The starting design is a 125-residue nanobody (VHH) directed against a cytochrome c domain-containing protein. It sits across several target strands and their adjoining loops, making contact through CDR2, CDR3 and the framework just beyond CDR2. All structures are predicted, and each reported effect on binding comes from computation, not experiment.

Target sequence: MLLPLAHGKTELIEVVRITDPVRHLGSEDLAGDTAAIWEGDQAQQVLSLIADLPGSELYRCFLPGWGIRAHSSTDQLFEIAFCFRCHGARIWGPGLPVEQRGQTFDAESPAAVELLHLFRSCLPD

Starting nanobody sequence: QVQLQESGGGLVQAGGSLRLSCAASGRTISSYFMGWYRQAPGKEREFVATIIVPSFALWADSVKGRFTISRDNAKNTVYLQMNSLKPEDTAVYYCAASYSSSLRRLRNPGEVDYWGQGTQVTVSS

Backbone model:
Amino acid sequence: MLLPLAHGKTELIEVVRITDPVRHLGSEDLAGDTAAIWEGDQAQQVLSLIADLPGSELYRCFLPGWGIRAHSSTDQLFEIAFCFRCHGARIWGPGLPVEQRGQTFDAESPAAVELLHLFRSCLPD
Amino acid sequence: QVQLQESGGGLVQAGGSLRLSCAASGRTISSYFMGWYRQAPGKEREFVATIIVPSFALWADSVKGRFTISRDNAKNTVYLQMNSLKPEDTAVYYCAASYSSSLRRLRNPGEVDYWGQGTQVTVSS
Repeated sequence: MLLPLAHGKTELIEVVRITDPVRHLGSEDLAGDTAAIWEGDQAQQVLSLIADLPGSELYRCFLPGWGIRAHSSTDQLFEIAFCFRCHGARIWGPGLPVEQRGQTFDAESPAAVELLHLFRSCLPD
Repeated sequence: QVQLQESGGGLVQAGGSLRLSCAASGRTISSYFMGWYRQAPGKEREFVATIIVPSFALWADSVKGRFTISRDNAKNTVYLQMNSLKPEDTAVYYCAASYSSSLRRLRNPGEVDYWGQGTQVTVSS
């Protein structure tokens, strides 16, 4: 999956739980509640996982359940919403080309299975 | 309900330093995103810094690298160490506590849940 050029400035990842997926059909930004904070090596590992997500040829819906906000100490850099059911992602950020804003990923790939496992570990039981 | 009381403001020469303290009572500061805002005469209240996790804070560009923020959970107190002060730093400084459901809202003074009374910082040339 193609990340915004600014991803190299990421110091912290805010994990976002999306409780209203349909809001994102025409949204200009990611909406949801902060579920966890990932920093340091974990933030970089997660960015590497996202960059390694293989593409998919199928994109049937968009009902995202999870997202991230990437931060430097002074700026919000970009946001991603992931629909693991739909094999799709939407990316928001300054200067992002229109063709990169909607991407597909194979939600059954090893990288996607690991990423979803990390997201689900942020849920309270 | 948390009550916030700032101290440590005063008059200082440009290039000097001040340390602001914010003593909290009623609840522990660990329940909130703790931060600082400031308001110069004739201007809107603006974001300065907020602690996100012990190792990471969000900063306004104008103060990054000159100010540091910390907390002491045992004393239920937040500190703002202000170094290399400039006349443009002249303002009333407010301690703030926020529940906030997302990190981007922490930069908006309208999302602050509890304010301190403020302490004046005046930097002369």

Residues are numbered sequentially along each chain, not by an antibody scheme. In CDR2, I52, V53 and F56 cover a patch around target L12 and I37, while S55 hydrogen-bonds to target E39. Binder W59, D61, K64 and R107 meet the target loop containing S73 and T74. In CDR3, S101 pairs with the backbone of target T34, L103 lies against target E14, I37 and H71, and R104 reaches target D29 and E79. Each design below makes one substitution in the parent sequence, meaning the best-ranked sequence at that point.

The first design changes F to Y at position 56 in CDR2, and in terms of predicted binding it is a large step backward. The phenylalanine rests against target E11, L12, S72 and S73. With tyrosine, the nanobody cannot be placed reliably on the target, so a poor fit of the added hydroxyl is only an inference.

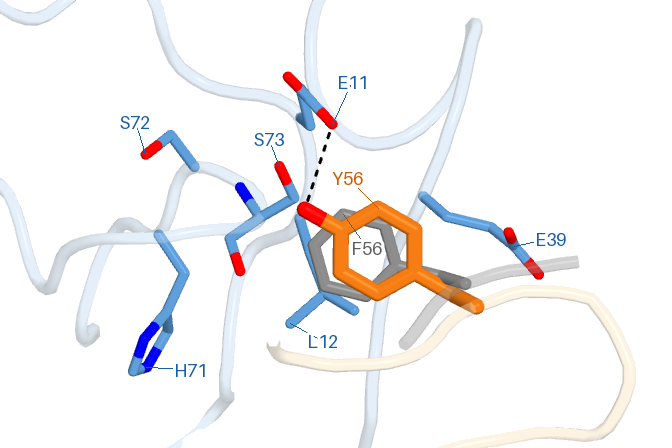
F to Y at position 56, with the old side chain in gray, the new one in orange and target E11, L12, E39, H71, S72 and S73 in blue. Dashes in these pictures mark polar contacts in a single prediction; the description keeps to bonds found in a majority of the models.

The computed effect of L to I at position 103 in CDR3 is a reduction in binding. Leucine fits against target E14, I37 and H71 and hydrogen-bonds to E14 through its backbone. Isoleucine branches closer to the backbone and may suit this site less well, although the design yields no dependable structure to inspect.

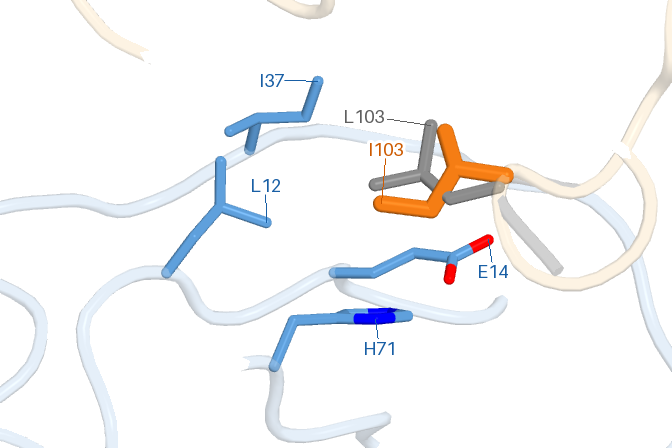
L to I at position 103, with target L12, E14, I37 and H71.

Changing R to T at position 104 in CDR3 is predicted to improve binding. Arginine forms salt bridges with target D29 and E79 and hydrogen-bonds to the L30 backbone, but lies near the positive charge of target R69. Threonine instead touches and hydrogen-bonds to target Q76, while binder R107 gains a hydrogen bond to the target S73 backbone. Relief of charge repulsion may help offset the lost salt bridges. This design becomes the parent sequence.

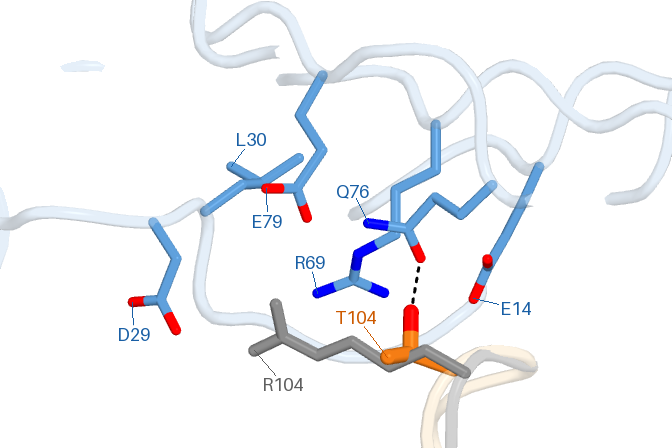
R to T at position 104, with target E14, D29, L30, R69, Q76 and E79.

After V to T at position 53 in CDR2, the modelled affinity is higher. Valine contacts target I37, whereas threonine lies against target E39 and hydrogen-bonds to it. Binder T104 loses its packing against target Q76. The gain plausibly comes from offering the carboxylate a hydroxyl with little change in size, and the substitution is carried forward.

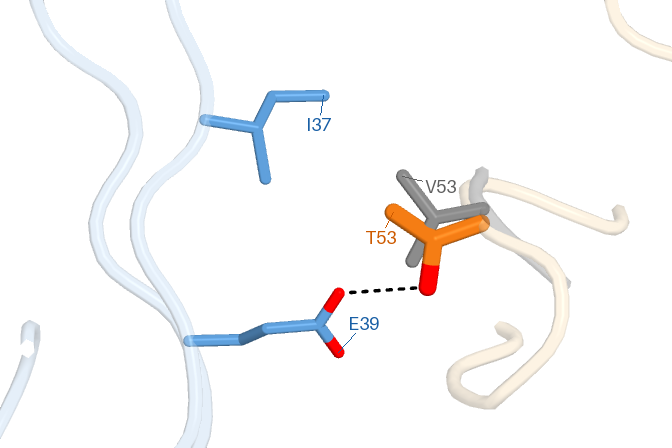
V to T at position 53, with target I37 and E39.

For S to Y at position 101 in CDR3, the computed change in binding is a decrease. Both residues make the same hydrogen bonds to target T34 through their backbone, so the contacts do not explain the loss. The ring adds bulk without finding a partner, and serine stays.

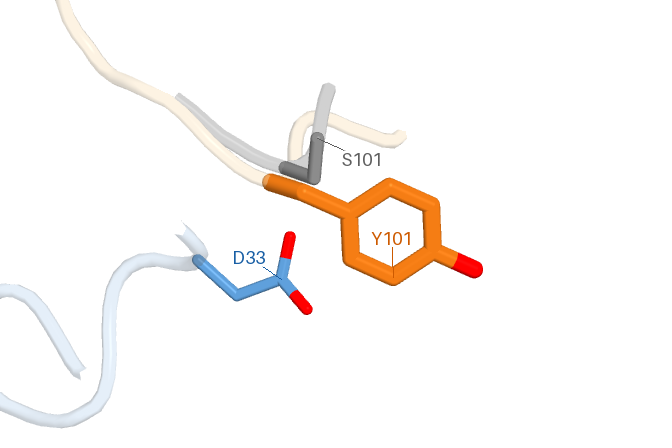
S to Y at position 101, with target D33.

With W to T at position 59 in CDR2, predicted binding deteriorates. The backbone pairing with target S73 survives, but binder K64 loses its hydrogen bond to that serine. The large indole may help organize the neighboring framework, and the parent sequence keeps it.

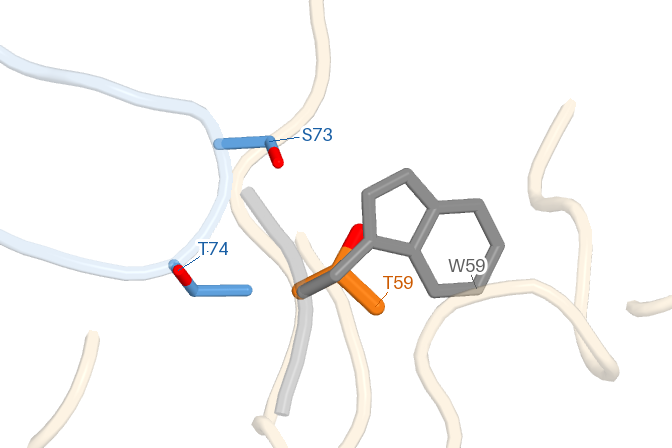
W to T at position 59, with target S73 and T74.

In terms of predicted binding, S to R at position 100 in CDR3 is an improvement over the parent sequence. Serine has no persistent target contact, and arginine only grazes target T34. Elsewhere, binder I52 and T53 gain packing against target I37, as does binder L58 against target S73. Binder F56 loses contact with target S72, and R107 its hydrogen bond to target S73. The benefit may therefore be indirect, arising from how the loops settle. R100 is carried forward.

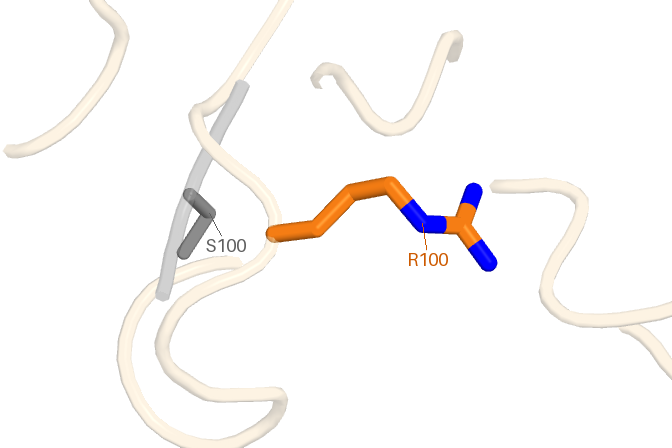
S to R at position 100, with no target residue close enough to be drawn.

Judged against this new parent sequence, the computed effect of S to R at position 55 in CDR2 is neutral. A hydrogen bond to target E39 becomes a salt bridge, whose attraction may be offset by the cost of desolvating and ordering a long, charged side chain. Serine is retained.

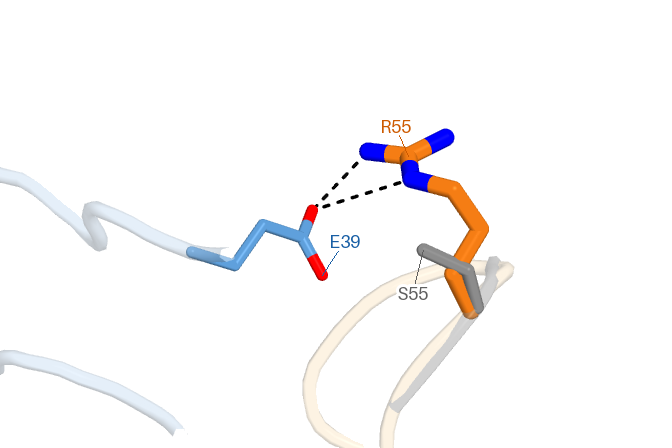
S to R at position 55, with target E39.

L to I at position 103, now made in the updated parent sequence, is expected to impair binding. Isoleucine keeps leucine's contacts with target E14, I37 and H71. However, binder I52 loses contact with target I37 and binder S102 loses its hydrogen bond to target R69, while binder T104 gains packing against R69. The altered branching appears to disturb nearby interactions, consistent with leucine ranking higher in both backgrounds.

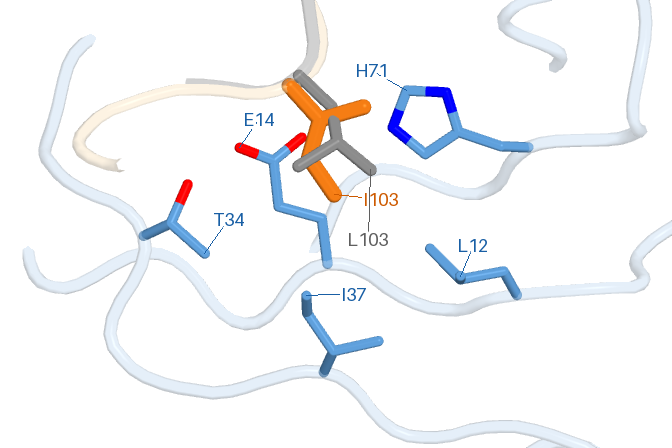
L to I at position 103, with target L12, E14, T34, I37 and H71.

After T to R at position 104, which restores the starting residue, the predicted affinity is about the same. Threonine's hydrogen bonds, here to target R69 and Q76, give way to the earlier arginine contacts, including the salt bridges to target D29 and E79 and the close approach to R69. Threonine's earlier advantage thus seems to depend on the surrounding sequence. The parent sequence keeps T104.

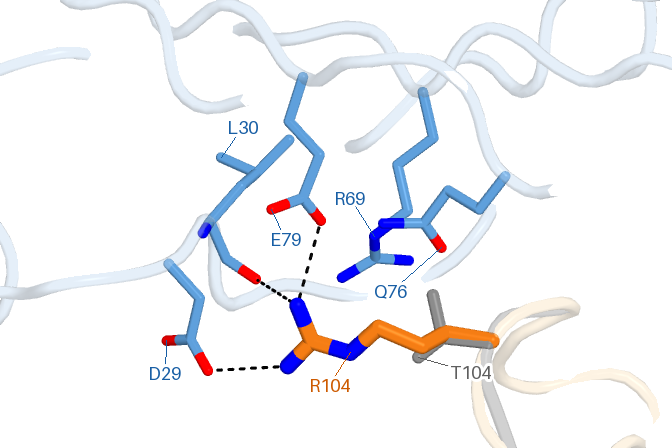
T to R at position 104, with target D29, L30, R69, Q76 and E79.

For F to A at position 56, the computed change in binding is a large decrease. Phenylalanine contacts target E11, L12 and S73, whereas alanine makes no lasting contact. The nanobody shifts on the target, and its D61 no longer lies against target T74 or near D75. This suggests that the ring, which is retained, helps set the overall orientation.

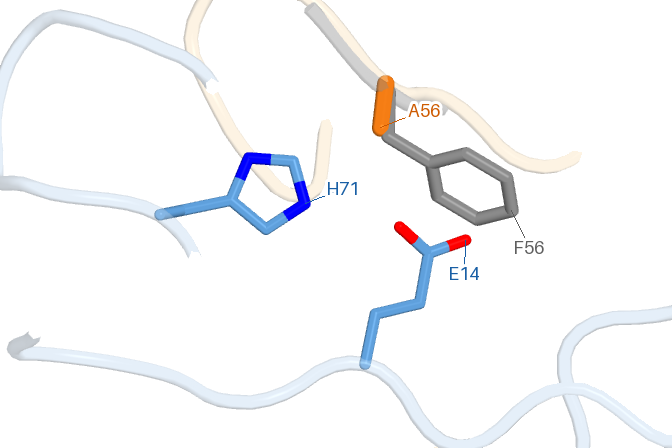
F to A at position 56, with the old binder laid onto the new pose and target E14 and H71 drawn.

With S to Q at position 102 in CDR3, modelled binding deteriorates sharply. Serine hydrogen-bonds to target R69 and, through its backbone, to target T34. Glutamine bonds to the target G32 backbone instead. Binder F56 regains target S72, but I52 and T53 lose target I37, and L58 loses target S73. The longer side chain seems to unsettle CDR2 as well as its own site, and it is not adopted.

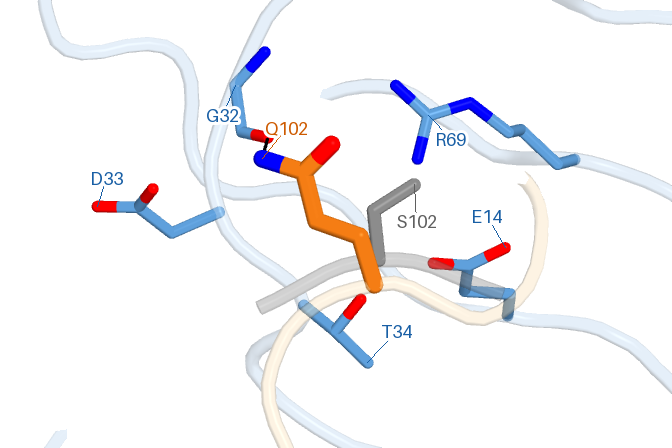
S to Q at position 102, with target E14, G32, D33, T34 and R69.

Repeated in the current parent sequence, F to Y at position 56 is a step backward in predicted binding. Tyrosine preserves the packing against target E11, L12 and S73 and adds hydrogen bonds to E11 and the S73 backbone, while binder R107 loses its packing against target T74. The new bonds may not repay that loss and the cost of removing the hydroxyl from water. Phenylalanine stays.

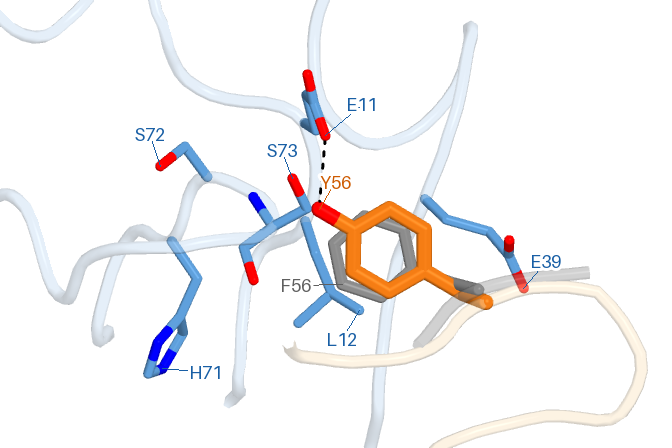
F to Y at position 56, with target E11, L12, E39, H71, S72 and S73.

The computed effect of R to I at position 107 in CDR3 is a large reduction in binding. Arginine lies along target T74 and hydrogen-bonds to its backbone. The isoleucine design gives no reliable binding geometry, possibly because a short, nonpolar side chain supplies neither the reach nor the hydrogen-bond donor.

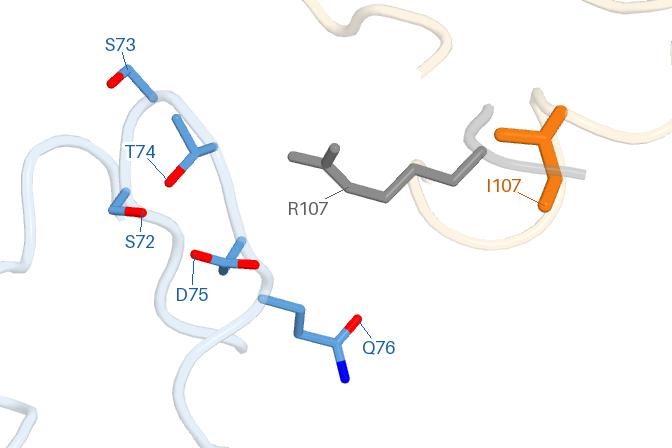
R to I at position 107, with target S72, S73, T74, D75 and Q76.

T to Q at position 104 is expected to make little difference to binding. Threonine hydrogen-bonds to target R69 and Q76, whereas glutamine rests against both and hydrogen-bonds to Q76 and E79. Binder D61 loses its packing against target T74. This polar patch appears to accept several bonding arrangements, and the parent sequence is unchanged.

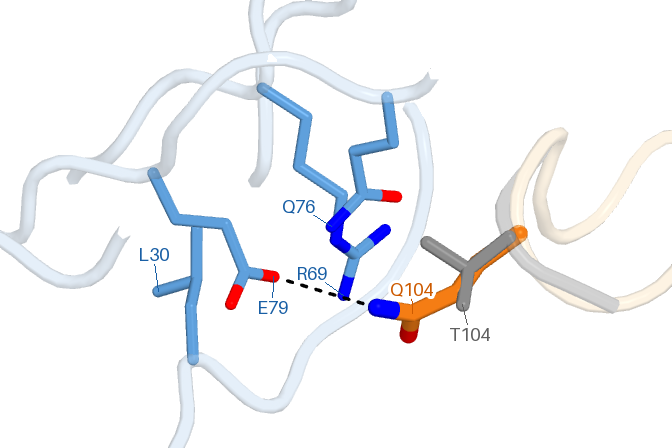
T to Q at position 104, with target L30, R69, Q76 and E79.

After R to S at position 107, the predicted affinity is much lower. Serine replaces none of arginine's contacts with target T74, and binder I52 and L103 both lose contact with target I37. Together with the isoleucine result, this suggests that the position needs both length and hydrogen bonding, and that its contact supports packing elsewhere.

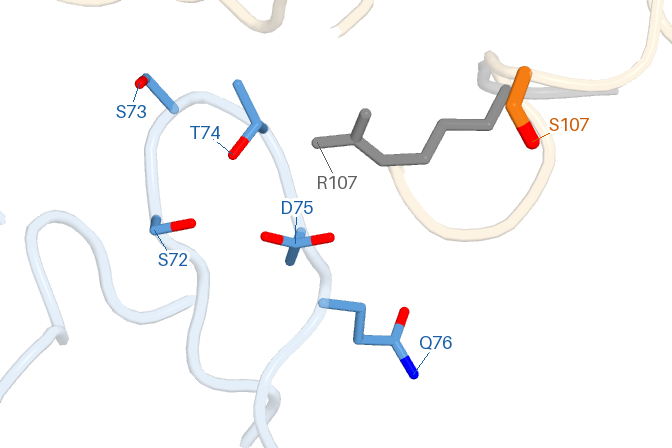
R to S at position 107, with target S72, S73, T74, D75 and Q76.

The best design overall combines R to T at position 104, V to T at position 53 and S to R at position 100. Its predicted binding is far better than that of the starting design, and its interface is modelled with confidence.

Final nanobody sequence: QVQLQESGGGLVQAGGSLRLSCAASGRTISSYFMGWYRQAPGKEREFVATIITPSFALWADSVKGRFTISRDNAKNTVYLQMNSLKPEDTAVYYCAASYRSSLTRLRNPGEVDYWGQGTQVTVSS

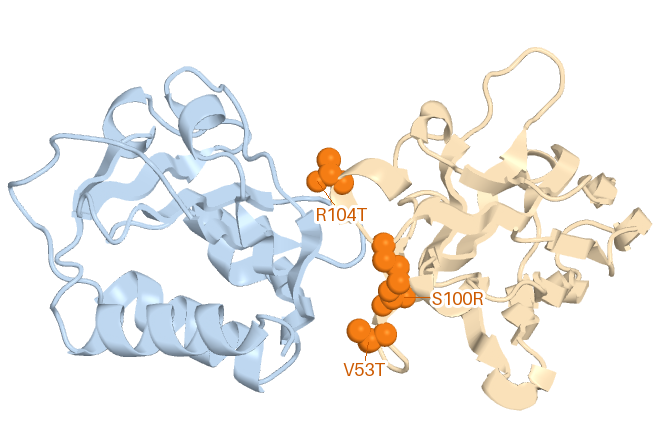
The whole final complex, with the target in pale blue, the binder in pale orange and the side chains that differ from the start as orange spheres.

Against this target, the predictions favor an interface carried by binder F56, S102 and R107, with support from L103 and W59. They call for a plain aromatic ring at position 56 against target E11, L12 and S73, a small hydroxyl side chain at 102 beside target R69, and a long hydrogen-bond donor at 107 reaching the target T74 backbone. Leucine is preferred at 103, over target I37 and H71, and tryptophan at 59. Threonine at 53 suits target E39, and arginine at 100 is favored despite little direct contact. There is more latitude at 55, where serine and arginine both engage target E39, and at 104, where threonine, glutamine and arginine rank alike in the final background.

The predictions argue against removing or hydroxylating the ring at 56, enlarging the serines at 101 and 102, moving the branch at 103, and shortening the side chains at 59 and 107. They favor keeping CDR2 and CDR3 seated together around target I37 and the S73 and T74 loop, and they do not reward an added hydrogen bond or salt bridge for its own sake.